The target is an HPt domain-containing protein from Gammaproteobacteria.

Target sequence: MRTFDLTAALGDRANQPEISRLLVAQLMTSNNEDTRKLRRAQEREQTQELNELAHRLAGMASLIHAHAVERACHQLEIACGESSVRKLADAVDDLVTALGELQCELHDWMTMTAPQGTAKS

Starting nanobody, numbered sequentially along its chain like the target: QVQLVESGGGLAKPGGSLRLSCVATGTISNFNFMGWYRQAPGKDRELVAEISRERSTSYADSVKGRFTISRDDAKNAVYLQMSDLKSEDTAVYYCNIYTRRYGVTSRNAEEYWGQGTRVTVSS

Computed backbone of the complex, before any changes:
């Protein structure tokens, strides 16, 4: 299971649930969009776009200590500089897998921290 | 069990041509990539060419424009057409098949290697 750390990104503001939930919601939306962009860039063989996406995602992952995503981003950047279609495909697939695991953890965090009074059904 | 049977190696003159073939025996579900590697005496094994199921290819810089990889999925075969051969192409050539299930990380991939076929280019 992947971990992340909102205190690393927010400092003392991580104790404010409204701010933390806003960050997590933004991350979940952005990660869904980036997963789609990664698959489109892969399909279209746009290696420069893959590299740019990996670089930006590495920055996000570093900020929240999502180490598995960060490592997968760095491996994709390396693969973009090599001339192997296999290594590039593996690196994209590994990054998408790591993002999916992070999305599950973010979703679980949102569920566990839901405000009191949220309707049950 | 999967076995790779290579053929087509041998002796060639500079500027000549050879065609390497590799046929997989047994059942391999969901191939992702087939390829050729080579190893010259005293050197590390290097990628020569590889091809995906979707026919995306990559080549070593030293062989671009001279070598062409292709595959025939009905025969479970991969081919390397080598043209304009040079003495530095002398090596043992290895067939490679790399496969993984979708959604599984690359650490769980399976890789199969042939025994190698020798190519010698000499005047």
């Amino acid at each position: 299971m992947r971990t992340f750390d909102l205190t690393a990104a927010l400092g003392d503001r991580a104790n404010q649930p409204e701010i933390s939930r806003l960050l997590v919601a933004q991350l979940m939306t952005s990660n869904n969009e980036d997963t789609r962009k990664l698959r489109r860039a892969q399909e279209r063989e746009q290696t420069q776009e893959l590299n740019e996406l990996a670089h930006r995602l590495a920055g996000m992952a570093s900020l929240i200590h999502a180490h598995a995503v960060e490592r997968a981003c760095h491996q994709l950047e390396i693969a973009c500089g090599e001339s192997s279609v296999r290594k590039l495909a593996d690196a994209v697939d590994d990054l998408v897998t790591a993002l999916g695991e992070l999305q599950c953890e973010l979703h679980d965090w949102m569920t566990m921290t839901a405000p009191q009074g949220t309707a049950k059904s | 069990q999967v076995q790779l049977v290579e053929s087509g190696g041998g002796l060639a003159k500079p500027g000549g041509s050879l065609r390497l073939s590799c046929v997989a025996t047994g059942t391999i579900s969901n191939f992702n990539f087939m390829g050729w590697y080579r190893q010259a005496p005293g050197k590390d094994r290097e990628l020569v060419a590889e091809i995906s199921r979707e026919r995306s290819t990559s080549y070593a810089d030293s062989v671009k424009g001279r070598f062409t990889i292709s595959r025939d999925d009905a025969k479970n075969a991969v081919y390397l057409q080598m043209s304009d051969l040079k003495s530095e192409d002398t090596a043992v050539y290895y067939c490679n098949i790399y496969t993984r299930r979708y959604g599984v990380t690359s650490r769980n991939a399976e890789e199969y290697w042939g025994q190698g076929t020798r190519v010698t280019v000499s005047s």

None of these binders has been made or tested; all structures and binding effects are predictions.

Problem: The first mutant combines Y98F, T105Y and S106H in the binder's CDR3. Y98 packs against and hydrogen-bonds to target D90, and also rests on target R86. T105 grazes target D94, while S106 packs on D90 and hydrogen-bonds to D94 through both side chain and backbone. I need a binder at least as good as the parent, the best design so far. Is this mutant predicted to clear that bar?

Solution: No, it falls far short, with no reliable pose. Phenylalanine lacks tyrosine's hydroxyl and histidine is bulkier than serine, so bonds to both aspartates may suffer.

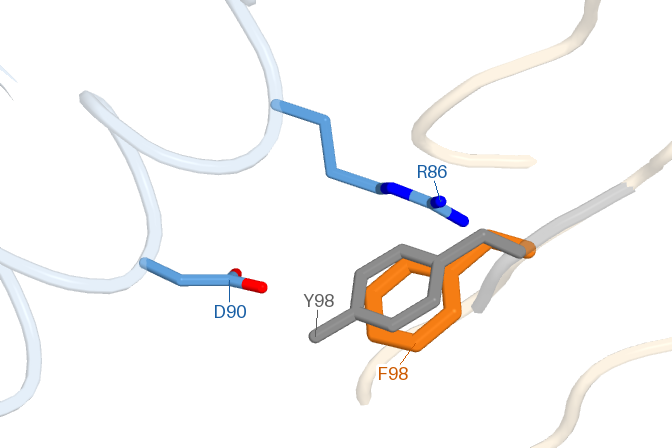
Y98F on the parent's pose, with the old side chain gray, the new one orange, and target R86 and D90 blue. Only one of the repeated predictions is pictured each time, with dashes for its possible hydrogen bonds; a bond that most other predictions lack is treated as absent in the text.

Problem: Consider Y59N and Y98D. In CDR2, Y59 only brushes target S83, whereas Y98 engages target R86 and D90. Does the pair raise, lower or preserve predicted binding?

Solution: It lowers it sharply, leaving no dependable pose. Aspartate removes the ring and would put negative charge beside target D90, a plausible cause, though Y59N may contribute.

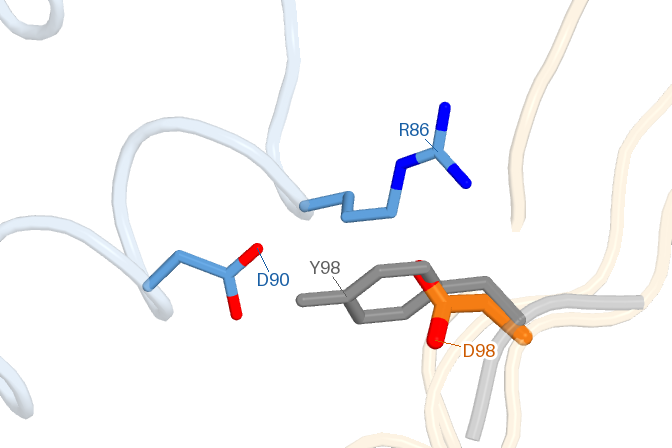
Y98D on the parent's pose, beside target R86 and D90.

Problem: In CDR3, N96 hydrogen-bonds to target R86, and S106 contacts target D90 and D94. With N96A and S106L, is the binder predicted to hold on as well as before?

Solution: No, it holds on far less well, and its placement becomes uncertain. Neither new side chain can hydrogen-bond, which probably suits this charged surface poorly.

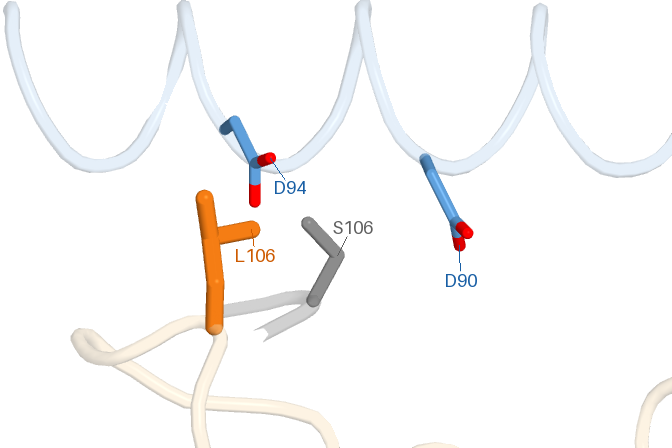
S106L on the parent's pose, beside target D90 and D94.

Problem: S56 in CDR2 hydrogen-bonds to target E45. In CDR3, R100 forms salt bridges with target D90 and D94 and packs on D93, while V104 has no steady contact. How do S56L, R100K and V104A affect the computed favourability of binding?

Solution: It goes up, and this mutant becomes the parent. L56 packs against target E45 and V85, K100 bridges D90 and D93, and A104 skims D93, D94 and T97. Added nonpolar contact and a repositioned positive charge may both help, but their effects cannot be separated.

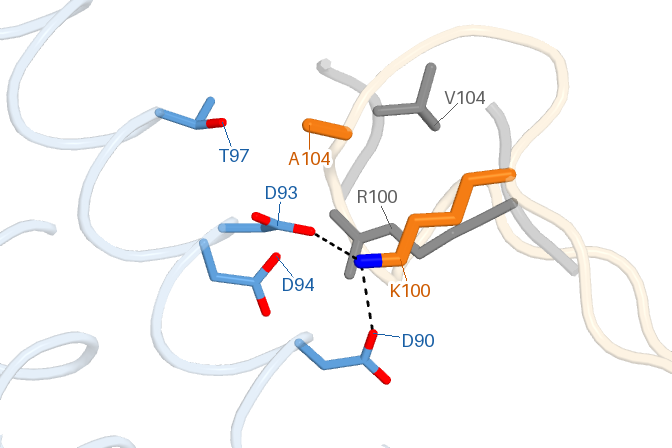
R100K and V104A with target D90, D93, D94 and T97.

Problem: F33 in CDR1 packs on target V85, R86 and A89. S58 in CDR2 lies against target S84 and V85 and bonds to the V85 backbone, and Y98 bonds to target D90. Say whether F33L, S58T and Y98F together raise predicted binding.

Solution: They don't; they lower it greatly, and no convincing pose emerges. The missing hydroxyl at 98 is again a suspect, as is the loss of F33's broad ring.

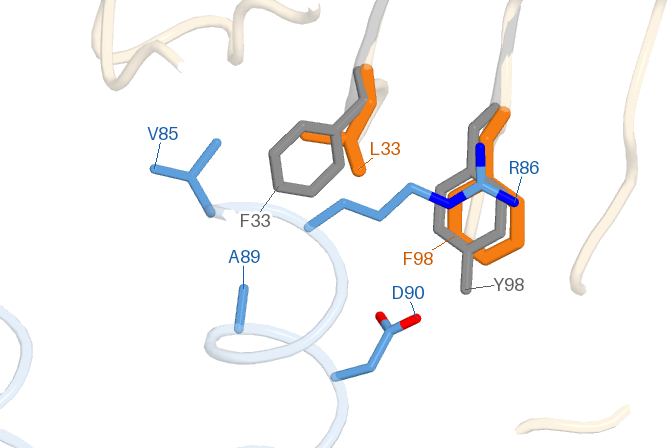
F33L and Y98F on the parent's pose, near target V85, R86, A89 and D90.

Problem: S58G removes a side chain next to target S84 and V85, and Y98I replaces the ring on target R86 and D90. Is this mutant predicted to be at least as good as the parent?

Solution: No, it falls well short, without a trustworthy pose. Glycine may loosen CDR2, and isoleucine offers neither a flat face for the arginine nor a donor for the aspartate.

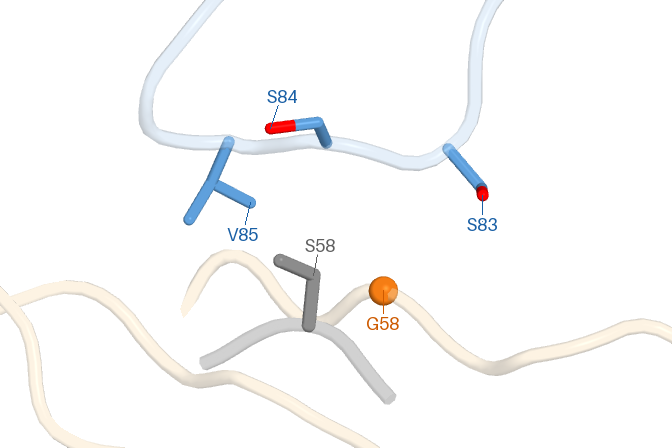
S58G with target S83, S84 and V85.

Problem: Consider K100R and A104G. K100 pairs with target D90 and D93, and A104 lightly touches target D93, D94 and T97. Do these changes raise, lower or preserve predicted binding?

Solution: They lower it, so K100 and A104 stay. R100 bridges target D90 and D94, bonds to the D90 backbone and packs on D93, while G104 grazes only T97. Extra bonds are thus no guarantee of improvement: lysine may fit these acids better, or glycine may make the loop too flexible.

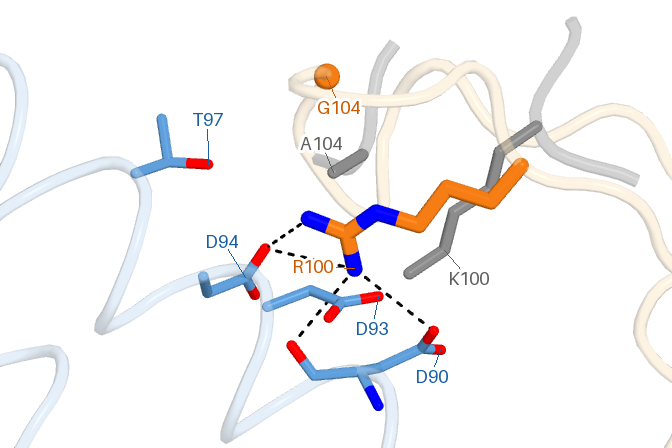
K100R and A104G with target D90, D93, D94 and T97.

Problem: S58 sits against target S84 and V85, and T105 scarcely reaches target D94. With S58T and T105H, is the binder predicted to hold on as well as before?

Solution: Yes, and even better, making this the new parent. H105 hydrogen-bonds to target D94 and packs on D94 and T97. T58 bonds to the backbone of target S83 and V85 and packs on S84, although binder E50 loses its V85 backbone bond and its packing on R86. Histidine's longer reach plausibly helps, but it is not tested alone.

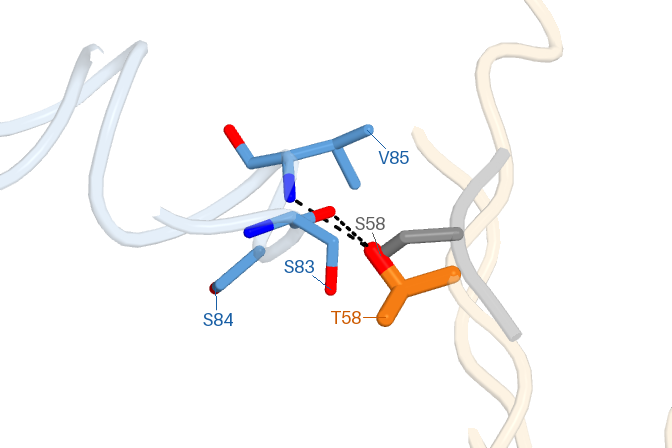
S58T with target S83, S84 and V85.

Problem: T57 in CDR2 makes only glancing contact with target V85, and Y98 lies on target R86 and D90. How do T57V and Y98F affect the computed favourability of binding?

Solution: It goes down steeply, and no firm pose is found. Each change removes a hydroxyl while roughly preserving shape. Since T57 is peripheral, the lost bond from Y98 to target D90 is the likelier cause.

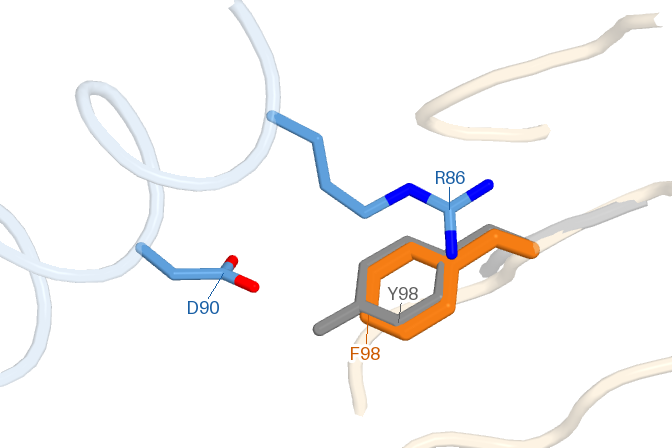
Y98F on the parent's pose, next to target R86 and D90.

Problem: L56 packs on target E45 and V85, N96 bonds to target R86, and Y98 contacts both R86 and D90. Say whether L56I, N96H and Y98M raise predicted binding.

Solution: They don't; it drops heavily, with the pose left unresolved. Methionine cannot reproduce tyrosine's bond to target D90, and histidine may crowd R86.

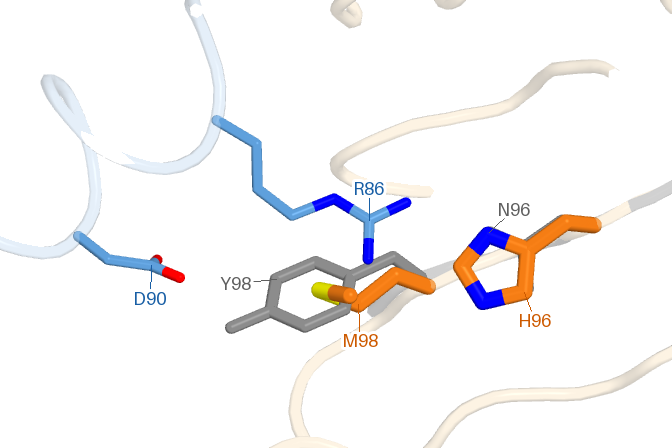
Y98M and N96H on the parent's pose, near target R86 and D90.

Problem: The next mutant carries Y98R, G103D and S106F. Y98 contacts target R86 and D90, G103 in CDR3 skims target R39, D93 and T97, and S106 contacts target D90 and D94. Is it predicted to match the parent or better?

Solution: No, it falls far below, with no credible pose. R98 could repel target R86, D103 could repel target D93, and F106 may be too large for serine's place.

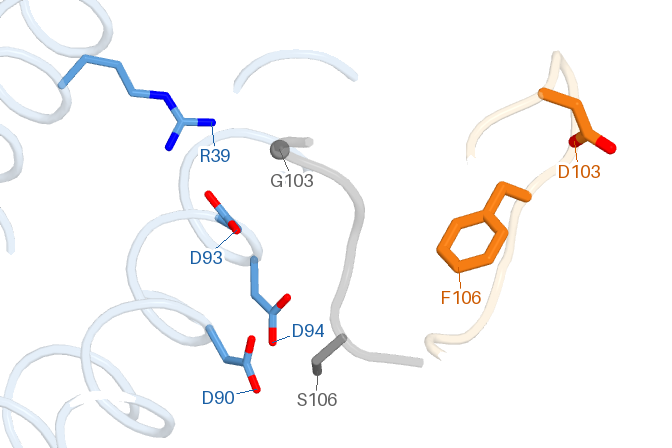
S106F and G103D on the parent's pose, with target R39, D90, D93 and D94.

Problem: Consider R55G in CDR2 and E110R in CDR3, where neither original residue has a steady target contact. Do they raise, lower or preserve predicted binding?

Solution: They raise it, and both are carried forward. Neither new residue makes steady contact either. Binder F31 takes over packing on target A89 from F33, while binder N96 and E111 lose their bonds to target R86. These contacts do not explain the gain.

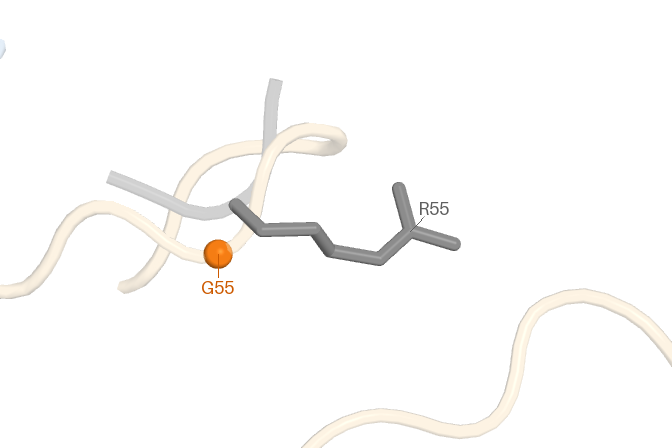
R55G, with no target residue close enough to be drawn.

Problem: F31 in CDR1 packs on target A89, and T58 bonds to the backbone of target S83 and V85. R101 in CDR3 has no steady contact, and G103 brushes target R39, D93 and T97. With F31L, T58S, R101P and G103N, is the binder predicted to hold on as well as before?

Solution: Yes, and better still, so this becomes the parent. N103 packs on and hydrogen-bonds to target R39, S58 keeps threonine's contacts, and L31 and P101 make no steady ones. Binder F33 returns to target A89, and binder Y37 and E50 regain bonds to target R86 and S84, respectively. The new R39 bond may help, as may a loop stiffened by proline.

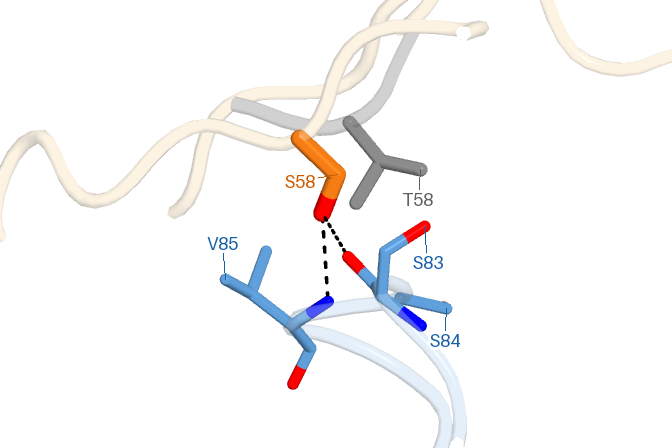
T58S with target S83, S84 and V85.

Problem: S58 bonds to the backbone of target S83 and V85, and Y98 spans target R86 and D90. How do S58F and Y98S affect the computed favourability of binding?

Solution: It goes down markedly, and the pose is no longer clear. Phenylalanine probably crowds the target loop, while serine at 98 keeps a hydroxyl but likely lacks the reach to use it.

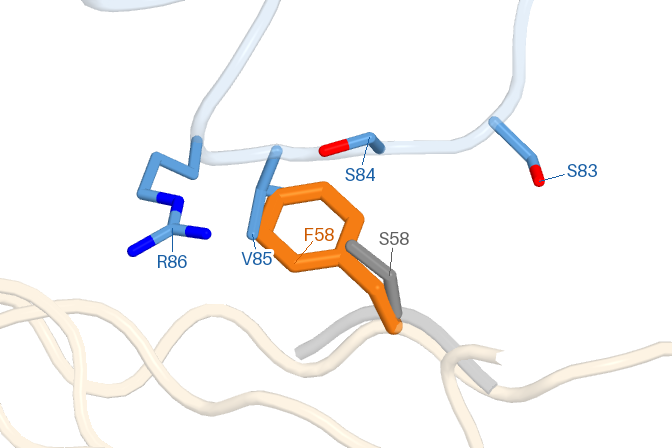
S58F on the parent's pose, beside target S83, S84, V85 and R86.

Problem: S58 packs on target S84, Y98 bonds to target D90, and K100 bridges target D90 and D93. Say whether S58F, Y98I and K100P raise predicted binding.

Solution: They don't; they lower it severely, yielding no reliable pose. All three remove polar side-chain groups, including two partners of target D90, so any could be responsible.

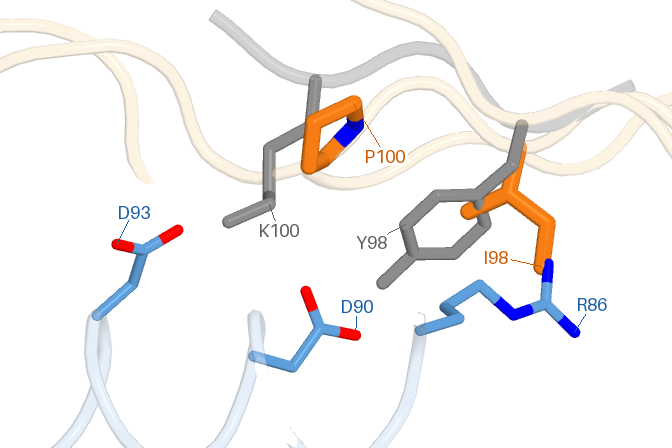
Y98I and K100P on the parent's pose, near target R86, D90 and D93.

Problem: Take F33Y, S58N, Y59F and Y98W. F33 covers target V85, R86 and A89, S58 bonds to the target backbone at S83 and V85, Y59 grazes S83, and Y98 contacts R86 and D90. Is this mutant predicted to at least equal the parent?

Solution: No, it falls far short and has no settled pose. The changes look conservative, but three add bulk at close contacts, which may leave too little room.

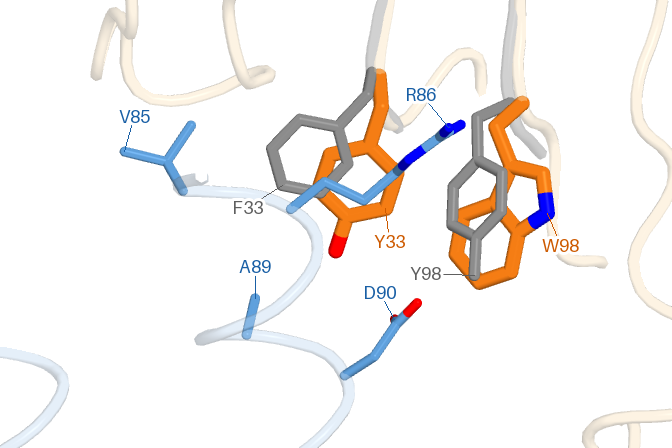
F33Y and Y98W on the parent's pose, with target V85, R86, A89 and D90.

Problem: Consider S106D and R107S in CDR3. S106 packs on target D90 and bonds to D94, and R107 forms a salt bridge with target E101. Does the pair raise, lower or preserve predicted binding?

Solution: It lowers it greatly, with no dependable pose. Adding a negative charge and removing a positive one probably works against this acidic stretch of helix.

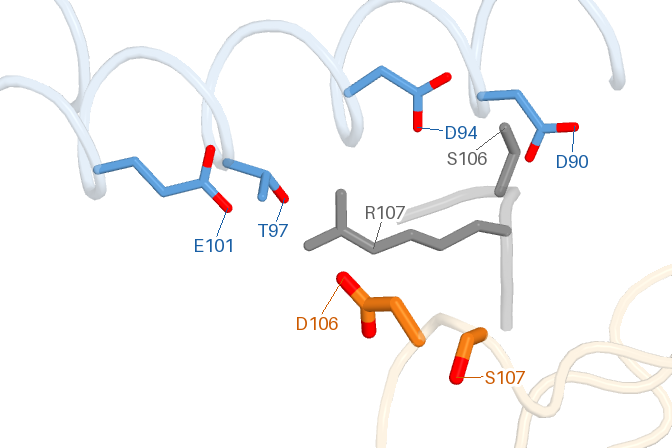
S106D and R107S on the parent's pose, with target D90, D94, T97 and E101.

The best design is the parent produced by F31L, T58S, R101P and G103N, which also retains R55G, S56L, R100K, V104A, T105H and E110R. It is predicted to bind far better than the start, with a confidently modelled interface.

Its sequence: QVQLVESGGGLAKPGGSLRLSCVATGTISNLNFMGWYRQAPGKDRELVAEISREGLTSYADSVKGRFTISRDDAKNAVYLQMSDLKSEDTAVYYCNIYTKPYNAHSRNAREYWGQGTRVTVSS

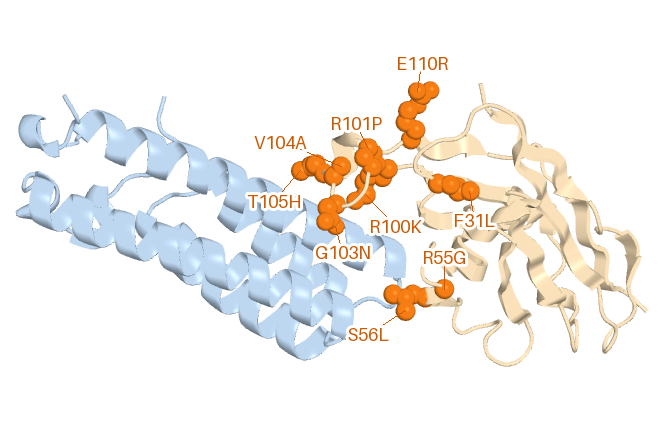
The whole final complex, with the target pale blue, the binder pale orange and side chains that differ from the start as orange spheres.

The predictions favor a binder that surrounds target R86 and complements the acidic helix beyond it. In the best design, binder Y37, N96 and E111 bond to R86, with F33 and Y98 packed against it. Every mutant replacing Y98 or S106 fares far worse, although neither is ever changed alone, so tyrosine and a small serine are the safest partners for target D90 and D94. Positive charges and hydrogen-bond donors suit these acids: binder K100 meets D90 and D93, H105 meets D94, and R107 meets E101. Neutral, polar N103 reaches target R39.

Around target V85, the predictions favor nonpolar packing from binder F33 and L56, with E50 and a small serine or threonine at 58 bonding to the target backbone. They argue against bulk at binder positions 58 and 106, negative charge facing the acidic helix, and giving up either the ring or the hydroxyl of Y98.